# Designing a minibinder for a plant O-methyltransferase domain

The target is an O-methyltransferase domain-containing protein from Mesangiospermae.

Target sequence: MEVLDVGGNAGAALERIISVWPDVKGVNFDLPHVISRAPFIEGVKHVAGDMFESLPDSKTILLKWVLHNWSDEQCLKLLKNCWRALPEEGGKVIVLEFVIPQDLERTDRAAVDAITLDFIMMALYGGKERTAAEFRDLAMAAGFISVSVVPVGDGIHVLELVK

Starting minibinder sequence: QRAQKKRLKRYLEILKKSEAGKEEMVLVASLALIFVKRIGVKDKEKIKKLKRALDKLKKGGGKDPELFQEFIDAFDAV

Here is the predicted structure of the unmutated complex.
Amino acid sequence: MEVLDVGGNAGAALERIISVWPDVKGVNFDLPHVISRAPFIEGVKHVAGDMFESLPDSKTILLKWVLHNWSDEQCLKLLKNCWRALPEEGGKVIVLEFVIPQDLERTDRAAVDAITLDFIMMALYGGKERTAAEFRDLAMAAGFISVSVVPVGDGIHVLELVK
Amino acid sequence: QRAQKKRLKRYLEILKKSEAGKEEMVLVASLALIFVKRIGVKDKEKIKKLKRALDKLKKGGGKDPELFQEFIDAFDAV
């Protein structure tokens, strides 16, 4: 199984994945200046490029803490690049992100935390957190035909986008 | 930008009804002012009114519901 980590920085996520599943092969993709400083990691190939231009072909693409840095327009462009890099059948994108609650009438601790994080992203960084519906809208607009959303604790979710 | 402002207004309304502490309420109101400046609002009088609403909220302890509503109204008017 091969995993392309887009925006993978120094490759730590792939290193962790391979430590648990040694048969996984990793491609760590990031900007040239990031890749030039990346350490050697057994089972990982570092690839320099710009994710808004093009991506290497892969059966599985990981977007871990990437989408929340970018506008809807930029996310759509990135997801279209992912769609094109996947095979015609059986390809998928795995997204790991914080997902704000779908029903914003909640006033509990978790809702307050999600709201506060989204404020910080919008006010300071120009990014945003998103609901499951917003992630689905982006994925469908990019050409993906199904999206599953699995909570993994503390508001974090794994989303599987299928071509 | 207008969609983002609507979302942030909705968040302020939720926080008003919530278990959020006074420090969180002041933080979020401060972030709302930062957002208004970041998106390039030029109306000096509306920004000044929003700043005053924030200052009143802080002086009132951060959770006074009438002062927080005054802040929401000033934010919405921007």

Every structure and binding effect described here was computed, and none was measured.

## The first helix and the target around Asp118

The first design put aspartate in place of Gln4, a residue in the binder's first helix that rested against the target's Met122. It scored above the starting sequence. Asp4 kept that contact and added a salt bridge to the target's Lys128, so the gain probably came from bringing a negative charge next to a positive one. This design became the baseline, the best so far and the one on which further mutations were made.

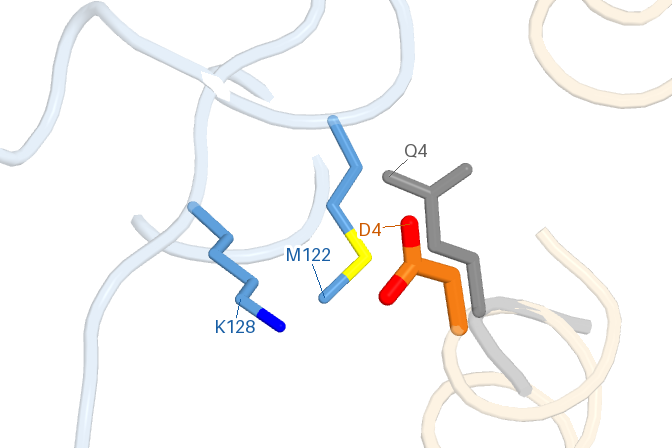
Aspartate in place of Gln4 beside Met122 and Lys128, with the old side chain gray, the new one orange and the target's residues blue. Here and below, any dashes link polar atoms that lie close in one sampled model; some don't hold up in repeat predictions, and the text doesn't count them.

The next design had proline in place of Tyr11, which lay against the target's Leu104, Ile115, Asp118 and Phe119 and formed a hydrogen bond to Asp118. The mutant was expected to be a weaker binder than the baseline and was dropped. Pro11 reached only Ile115, and the binder's Arg7 and Ile34 lost contact with the target's Met122 and Leu124, respectively. Proline has neither the reach nor the hydroxyl of tyrosine, and its backbone nitrogen cannot donate a helical hydrogen bond. Any of these could have contributed.

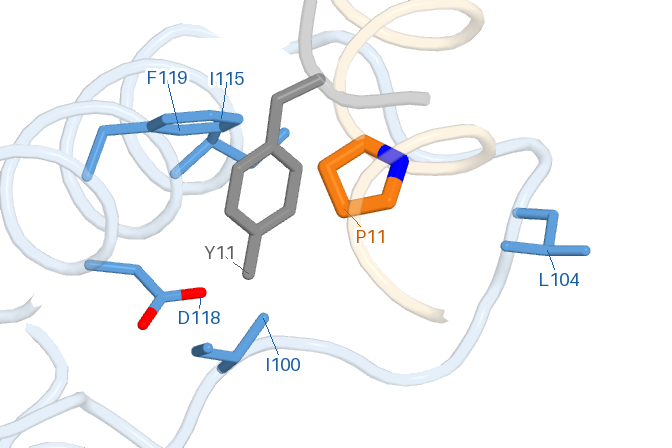
Proline in place of Tyr11, with the target's Leu104, Ile115, Asp118 and Phe119.

Glutamine was then tried in place of Arg7. The arginine formed salt bridges with the target's Asp118 and Glu134, hydrogen-bonded to the backbone of Glu129 and leaned on Met122, although it also sat near the like charge of Lys128. This design scored below the baseline, and arginine stayed. Of those contacts, Gln7 retained only Met122. A shorter, neutral side chain cannot pair with the acidic groups as arginine does, and that loss apparently outweighed any relief from repulsion by Lys128.

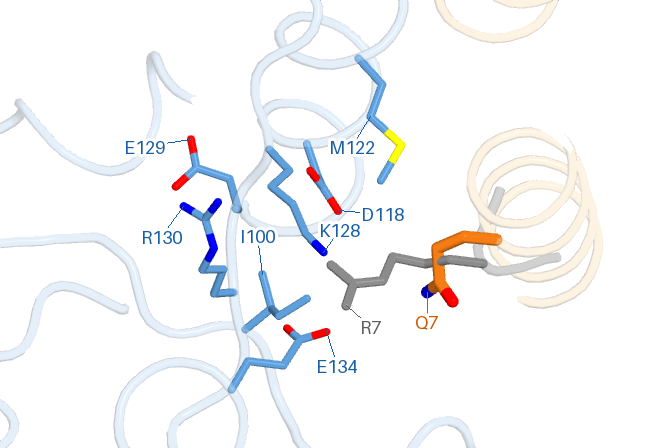
Glutamine in place of Arg7, near the target's Asp118, Met122, Lys128, Glu129 and Glu134.

## The start of the second helix

Early in the binder's second helix, phenylalanine was introduced in place of Ala20, which touched the target's Val112. The result was expected to be a stronger binder, and it became the baseline. Phe20 lay against the target's Asp108 and Arg109. Nearby, the binder's Ser18 gained a hydrogen bond to the backbone of the target's Thr107, and the binder's Glu24 met Val112, while its Ile14 lost the target's Leu104. Charged residues such as arginine also carry nonpolar carbon atoms, and the broad ring probably covered that surface better than a methyl group could.

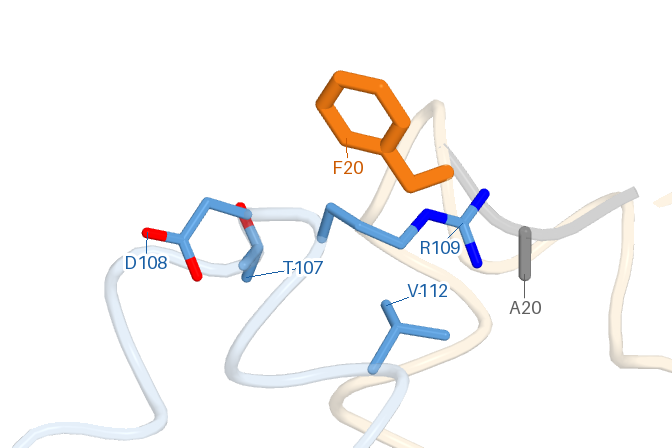
Phenylalanine in place of Ala20, with the target's Thr107, Asp108, Arg109 and Val112.

The same position next received aspartate in place of Phe20, the ring that rested on the target's Asp108 and Arg109. This design scored far below the baseline, so phenylalanine was kept. Asp20 touched Arg109 and made hydrogen bonds involving the backbone, but it formed no salt bridge and lost the contact with Asp108. The likely costs were the missing ring surface and a negative charge brought near an acidic target residue. A neighbouring arginine does not guarantee a partner for a carboxylate.

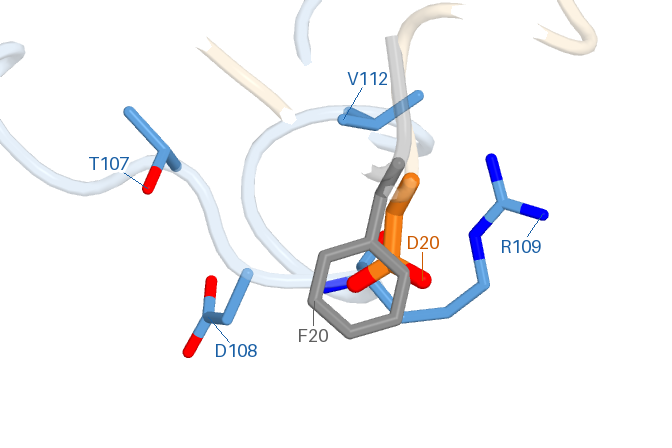
Aspartate in place of Phe20, with the target's Thr107, Asp108, Arg109 and Val112.

## The fourth helix

Near the binder's C-terminus, glutamate was placed at the site of Ala77, which had no steady contact with the target. The design scored level with the baseline and was not carried forward. Glu77 found no lasting partner either, so its charge presumably had little bearing on the interface.

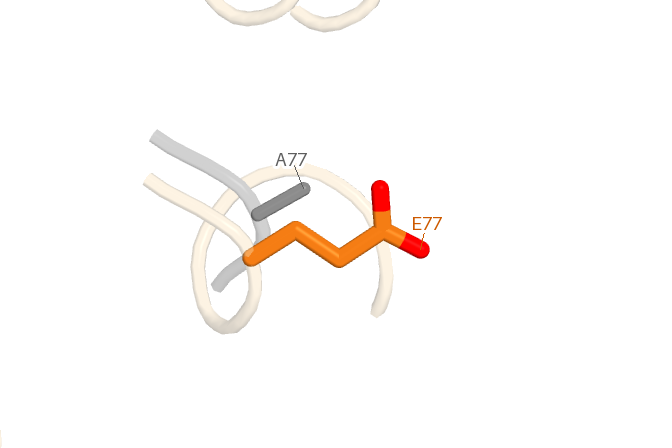
Glutamate in place of Ala77, with no target residue close enough to be drawn.

## The first helix against Phe119

Another design carried alanine in place of Leu8, a first-helix residue in contact with the target's Phe119 and Met122. It was expected to be a much weaker binder and was set aside. Ala8 still touched Phe119 but no longer reached Met122. The binder's Asp4 also lost Met122, and its Arg7 lost the hydrogen bond to the backbone of the target's Glu129. Leucine thus seemed both to fill a hydrophobic space and to hold its neighbours in position.

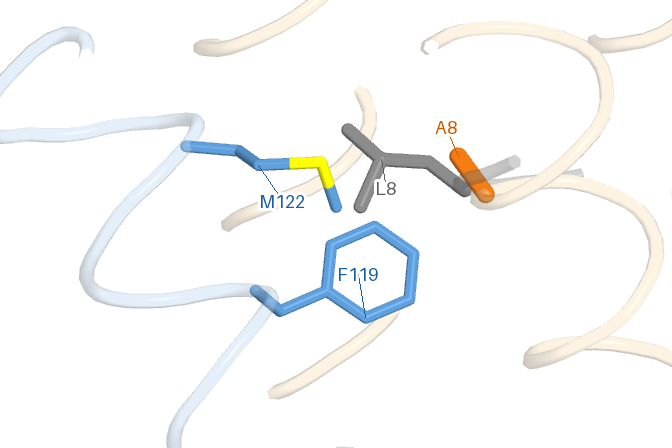
Alanine in place of Leu8, beside the target's Phe119 and Met122.

Phenylalanine in place of Tyr11 removed only the hydroxyl from the ring that lay against the target's Leu104, Ile115, Asp118 and Phe119 and hydrogen-bonded to Asp118. The design scored far below the baseline, which kept its tyrosine. No reliable bound arrangement was predicted, so there were no new contacts to inspect. Both replacements at this position lacked the hydroxyl, suggesting that its bond to Asp118 helped anchor the helix. The contacts did not explain why the drop was larger with phenylalanine than with proline.

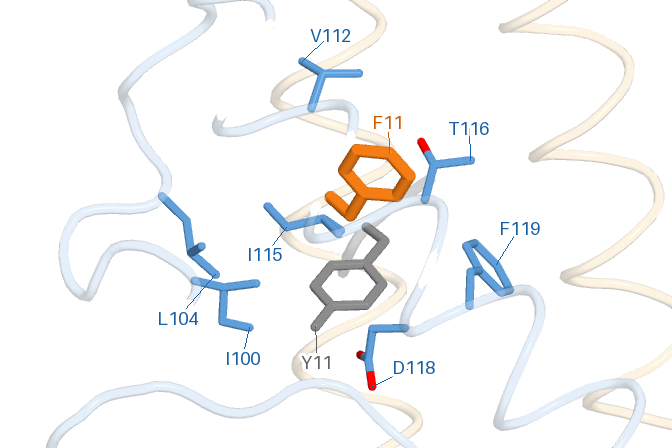
Phenylalanine in place of Tyr11, among the target's Leu104, Ile115, Asp118 and Phe119.

## The connecting loop and the second helix

One design combined asparagine in place of Ser18 with tyrosine in place of Phe35. Ser18, in the loop between the binder's first two helices, touched the target's Thr107 and hydrogen-bonded to its backbone. Phe35, in the second helix, rested on the target's Met122 and Ala123. Together the mutations scored above the baseline, and both were carried forward.

Asn18 formed hydrogen bonds to the backbone of the target's Arg106 and Asp108 and touched Thr107 and Val112. Tyr35 kept the partners of the phenylalanine, and the binder's Ile14 regained the target's Leu104. An amide can both donate and accept hydrogen bonds, which suits an exposed stretch of backbone. Neither mutation was tested alone, however, so the credit belonged to the pair.

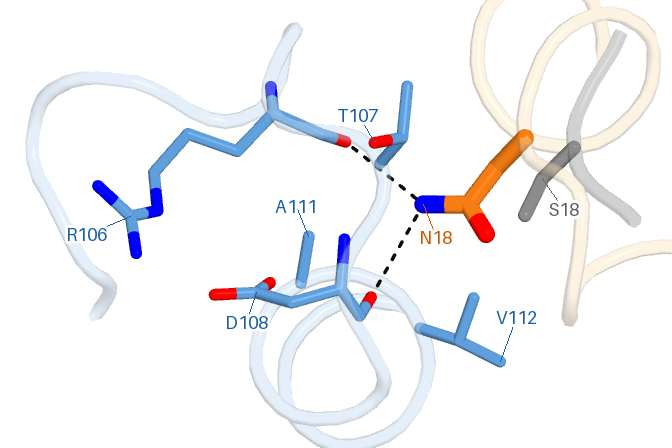
Asparagine in place of Ser18, with the target's Arg106, Thr107, Asp108 and Val112.

Lysine then went in place of Asn18, with its bonds to the backbone of the target's Arg106 and Asp108 and its contacts with Thr107 and Val112. Predicted binding was about unchanged, and asparagine remained. Lys18 still touched Thr107 and bonded instead to the backbone of Leu104, Glu105 and Arg106, while the binder's Phe20 picked up Val112. One set of backbone hydrogen bonds appeared able to stand in for another.

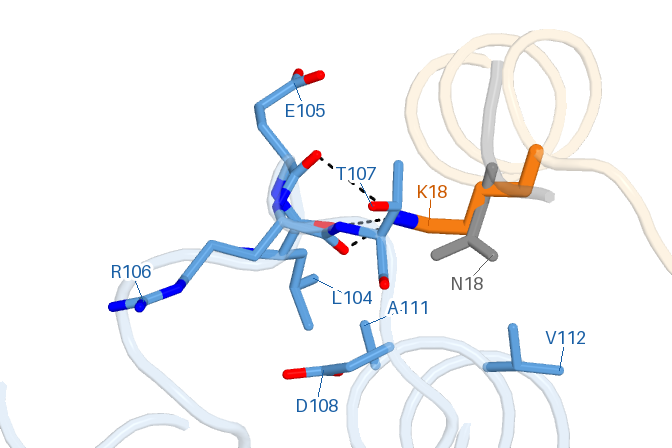
Lysine in place of Asn18, along the target's residues Leu104 to Asp108.

## The first helix beside Glu105

The following design had proline in place of Arg10, which formed a salt bridge with the target's Glu105. Expected to be a weaker binder than the baseline, it was not kept. Pro10 made no steady contact, although the binder's Val28 gained one with the target's Thr116. The mutation removed a charge pair and put a helix-breaking residue within a helix, and this design could not separate the two effects.

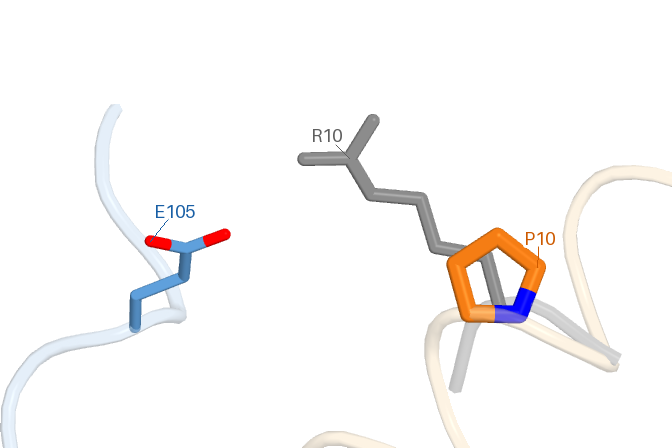
Proline in place of Arg10, near the target's Glu105.

At the end of that helix, arginine was tested in place of Lys17, which only grazed the target's Glu105. The design scored about the same as the baseline, so lysine stayed. Arg17 did form a salt bridge with Glu105. That glutamate already had a partner in the baseline, the binder's Arg10, and another exposed charge pair may have added little.

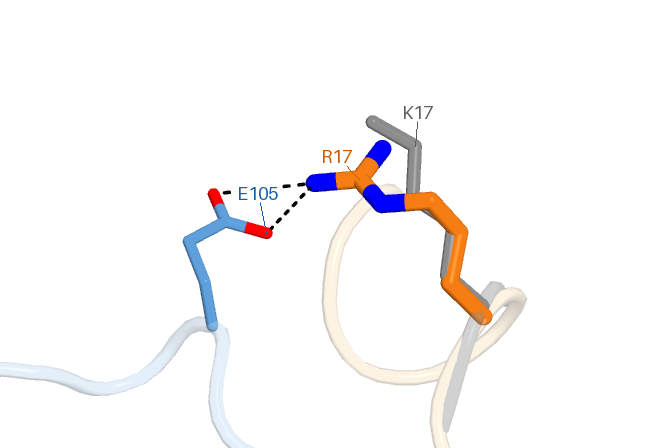
Arginine in place of Lys17, near the target's Glu105.

## Paired positions across the binding face

Alanine in place of Asn18 was combined with asparagine in place of Tyr35. The former residue bonded to the backbone of the target's Arg106 and Asp108 and touched Thr107 and Val112, while the latter lay on Met122 and Ala123. This design scored far below the baseline and was discarded. The prediction gave no dependable placement on the target. Alanine has no side-chain group for hydrogen bonding, and asparagine is a small, polar substitute for an aromatic ring, so either mutation or both could have been responsible.

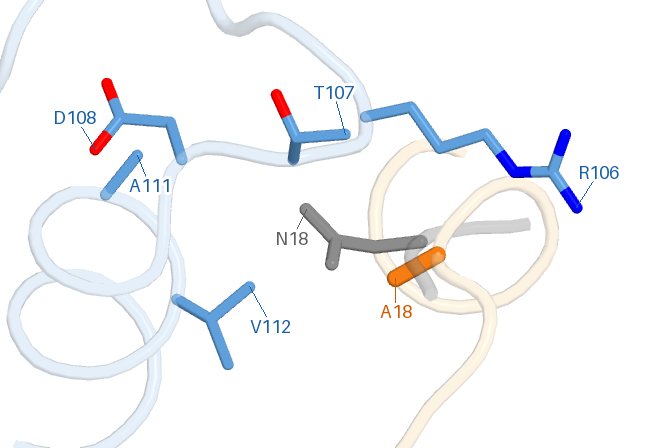
Alanine in place of Asn18, with the target's Arg106, Thr107, Asp108 and Val112.

Another pair comprised tyrosine in place of Leu8 and isoleucine in place of Val28. Leu8 touched the target's Phe119 and Met122, and Val28 met Phe119 from the second helix. The double mutant was expected to be a weaker binder, and the baseline stood. Both new residues kept the old contacts, with Tyr8 adding Asp118 and Ile28 adding Thr116, so the contacts did not account for the decline. Larger side chains may have crowded the space around Phe119, but neither could be singled out.

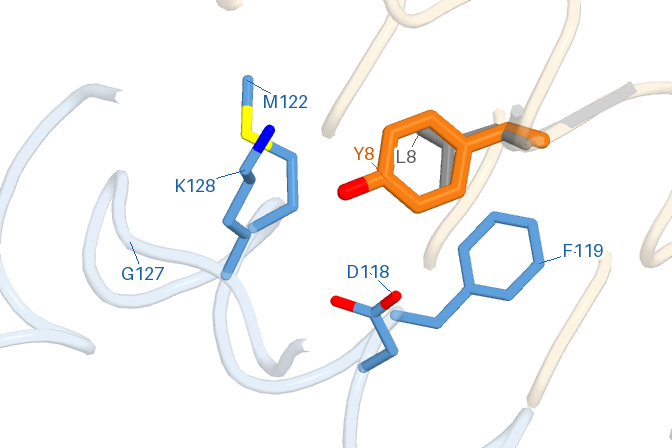
Tyrosine in place of Leu8, with the target's Asp118, Phe119 and Met122.

## The third helix

Serine was put in place of Gly60, a binder residue with no steady target contact. The design scored on a par with the baseline and was not adopted. Ser60 also stayed clear of the target, which probably explained the lack of effect.

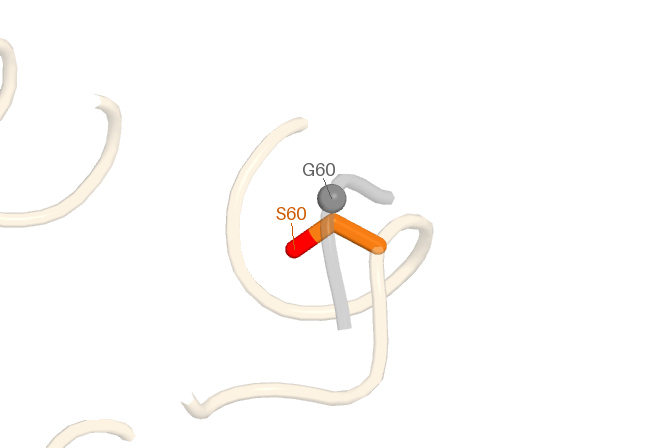
Serine in place of Gly60, with no target residue near enough to be shown.

## What the target wants from a binder

The best design carried aspartate in place of Gln4, asparagine in place of Ser18, phenylalanine in place of Ala20 and tyrosine in place of Phe35. It was expected to be a much stronger binder than the starting sequence, and its interface was predicted with confidence.

Final minibinder sequence: QRADKKRLKRYLEILKKNEFGKEEMVLVASLALIYVKRIGVKDKEKIKKLKRALDKLKKGGGKDPELFQEFIDAFDAV

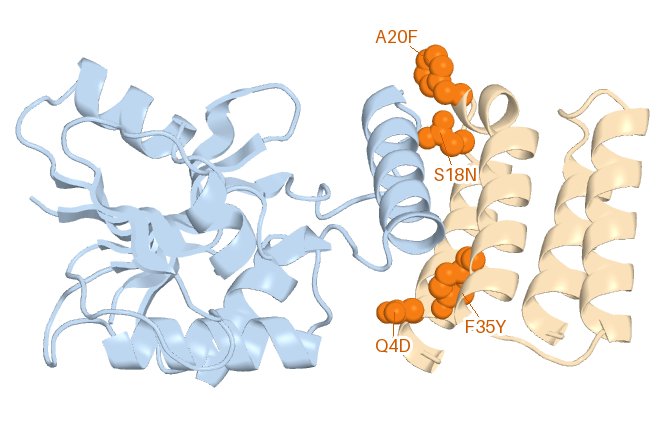
The whole final complex, with the target pale blue, the binder pale orange and the side chains that differ from the start as orange spheres.

The predictions favored a hydrophobic face, built from the binder's first two helices, over the target's Ile115, Phe119, Met122, Ala123 and Leu124. The binder's Leu8 fitted this surface well, alongside Tyr11, whose hydroxyl bonded to the target's Asp118. The binder's Leu12, Ile14, Val28, Leu31, Ala32, Ile34 and an aromatic residue at position 35 completed the face, though none was tested alone.

Around it, the predictions favored an acidic residue at binder position 4 for the target's Lys128, and arginine at position 7 for Asp118 and Glu134. They also favored a ring at position 20 against Asp108 and Arg109. At position 18, asparagine and lysine served about equally in bonding to the target's loop backbone.

The changes to avoid, on these predictions, were removing the hydroxyl of Tyr11, shrinking Leu8, neutralizing Arg7, placing aspartate at position 20 or proline at position 10 or 11, enlarging positions 8 and 28 together, and pairing Ala18 with Asn35. An extra salt bridge to the target's Glu105 and mutations away from the interface brought no predicted gain.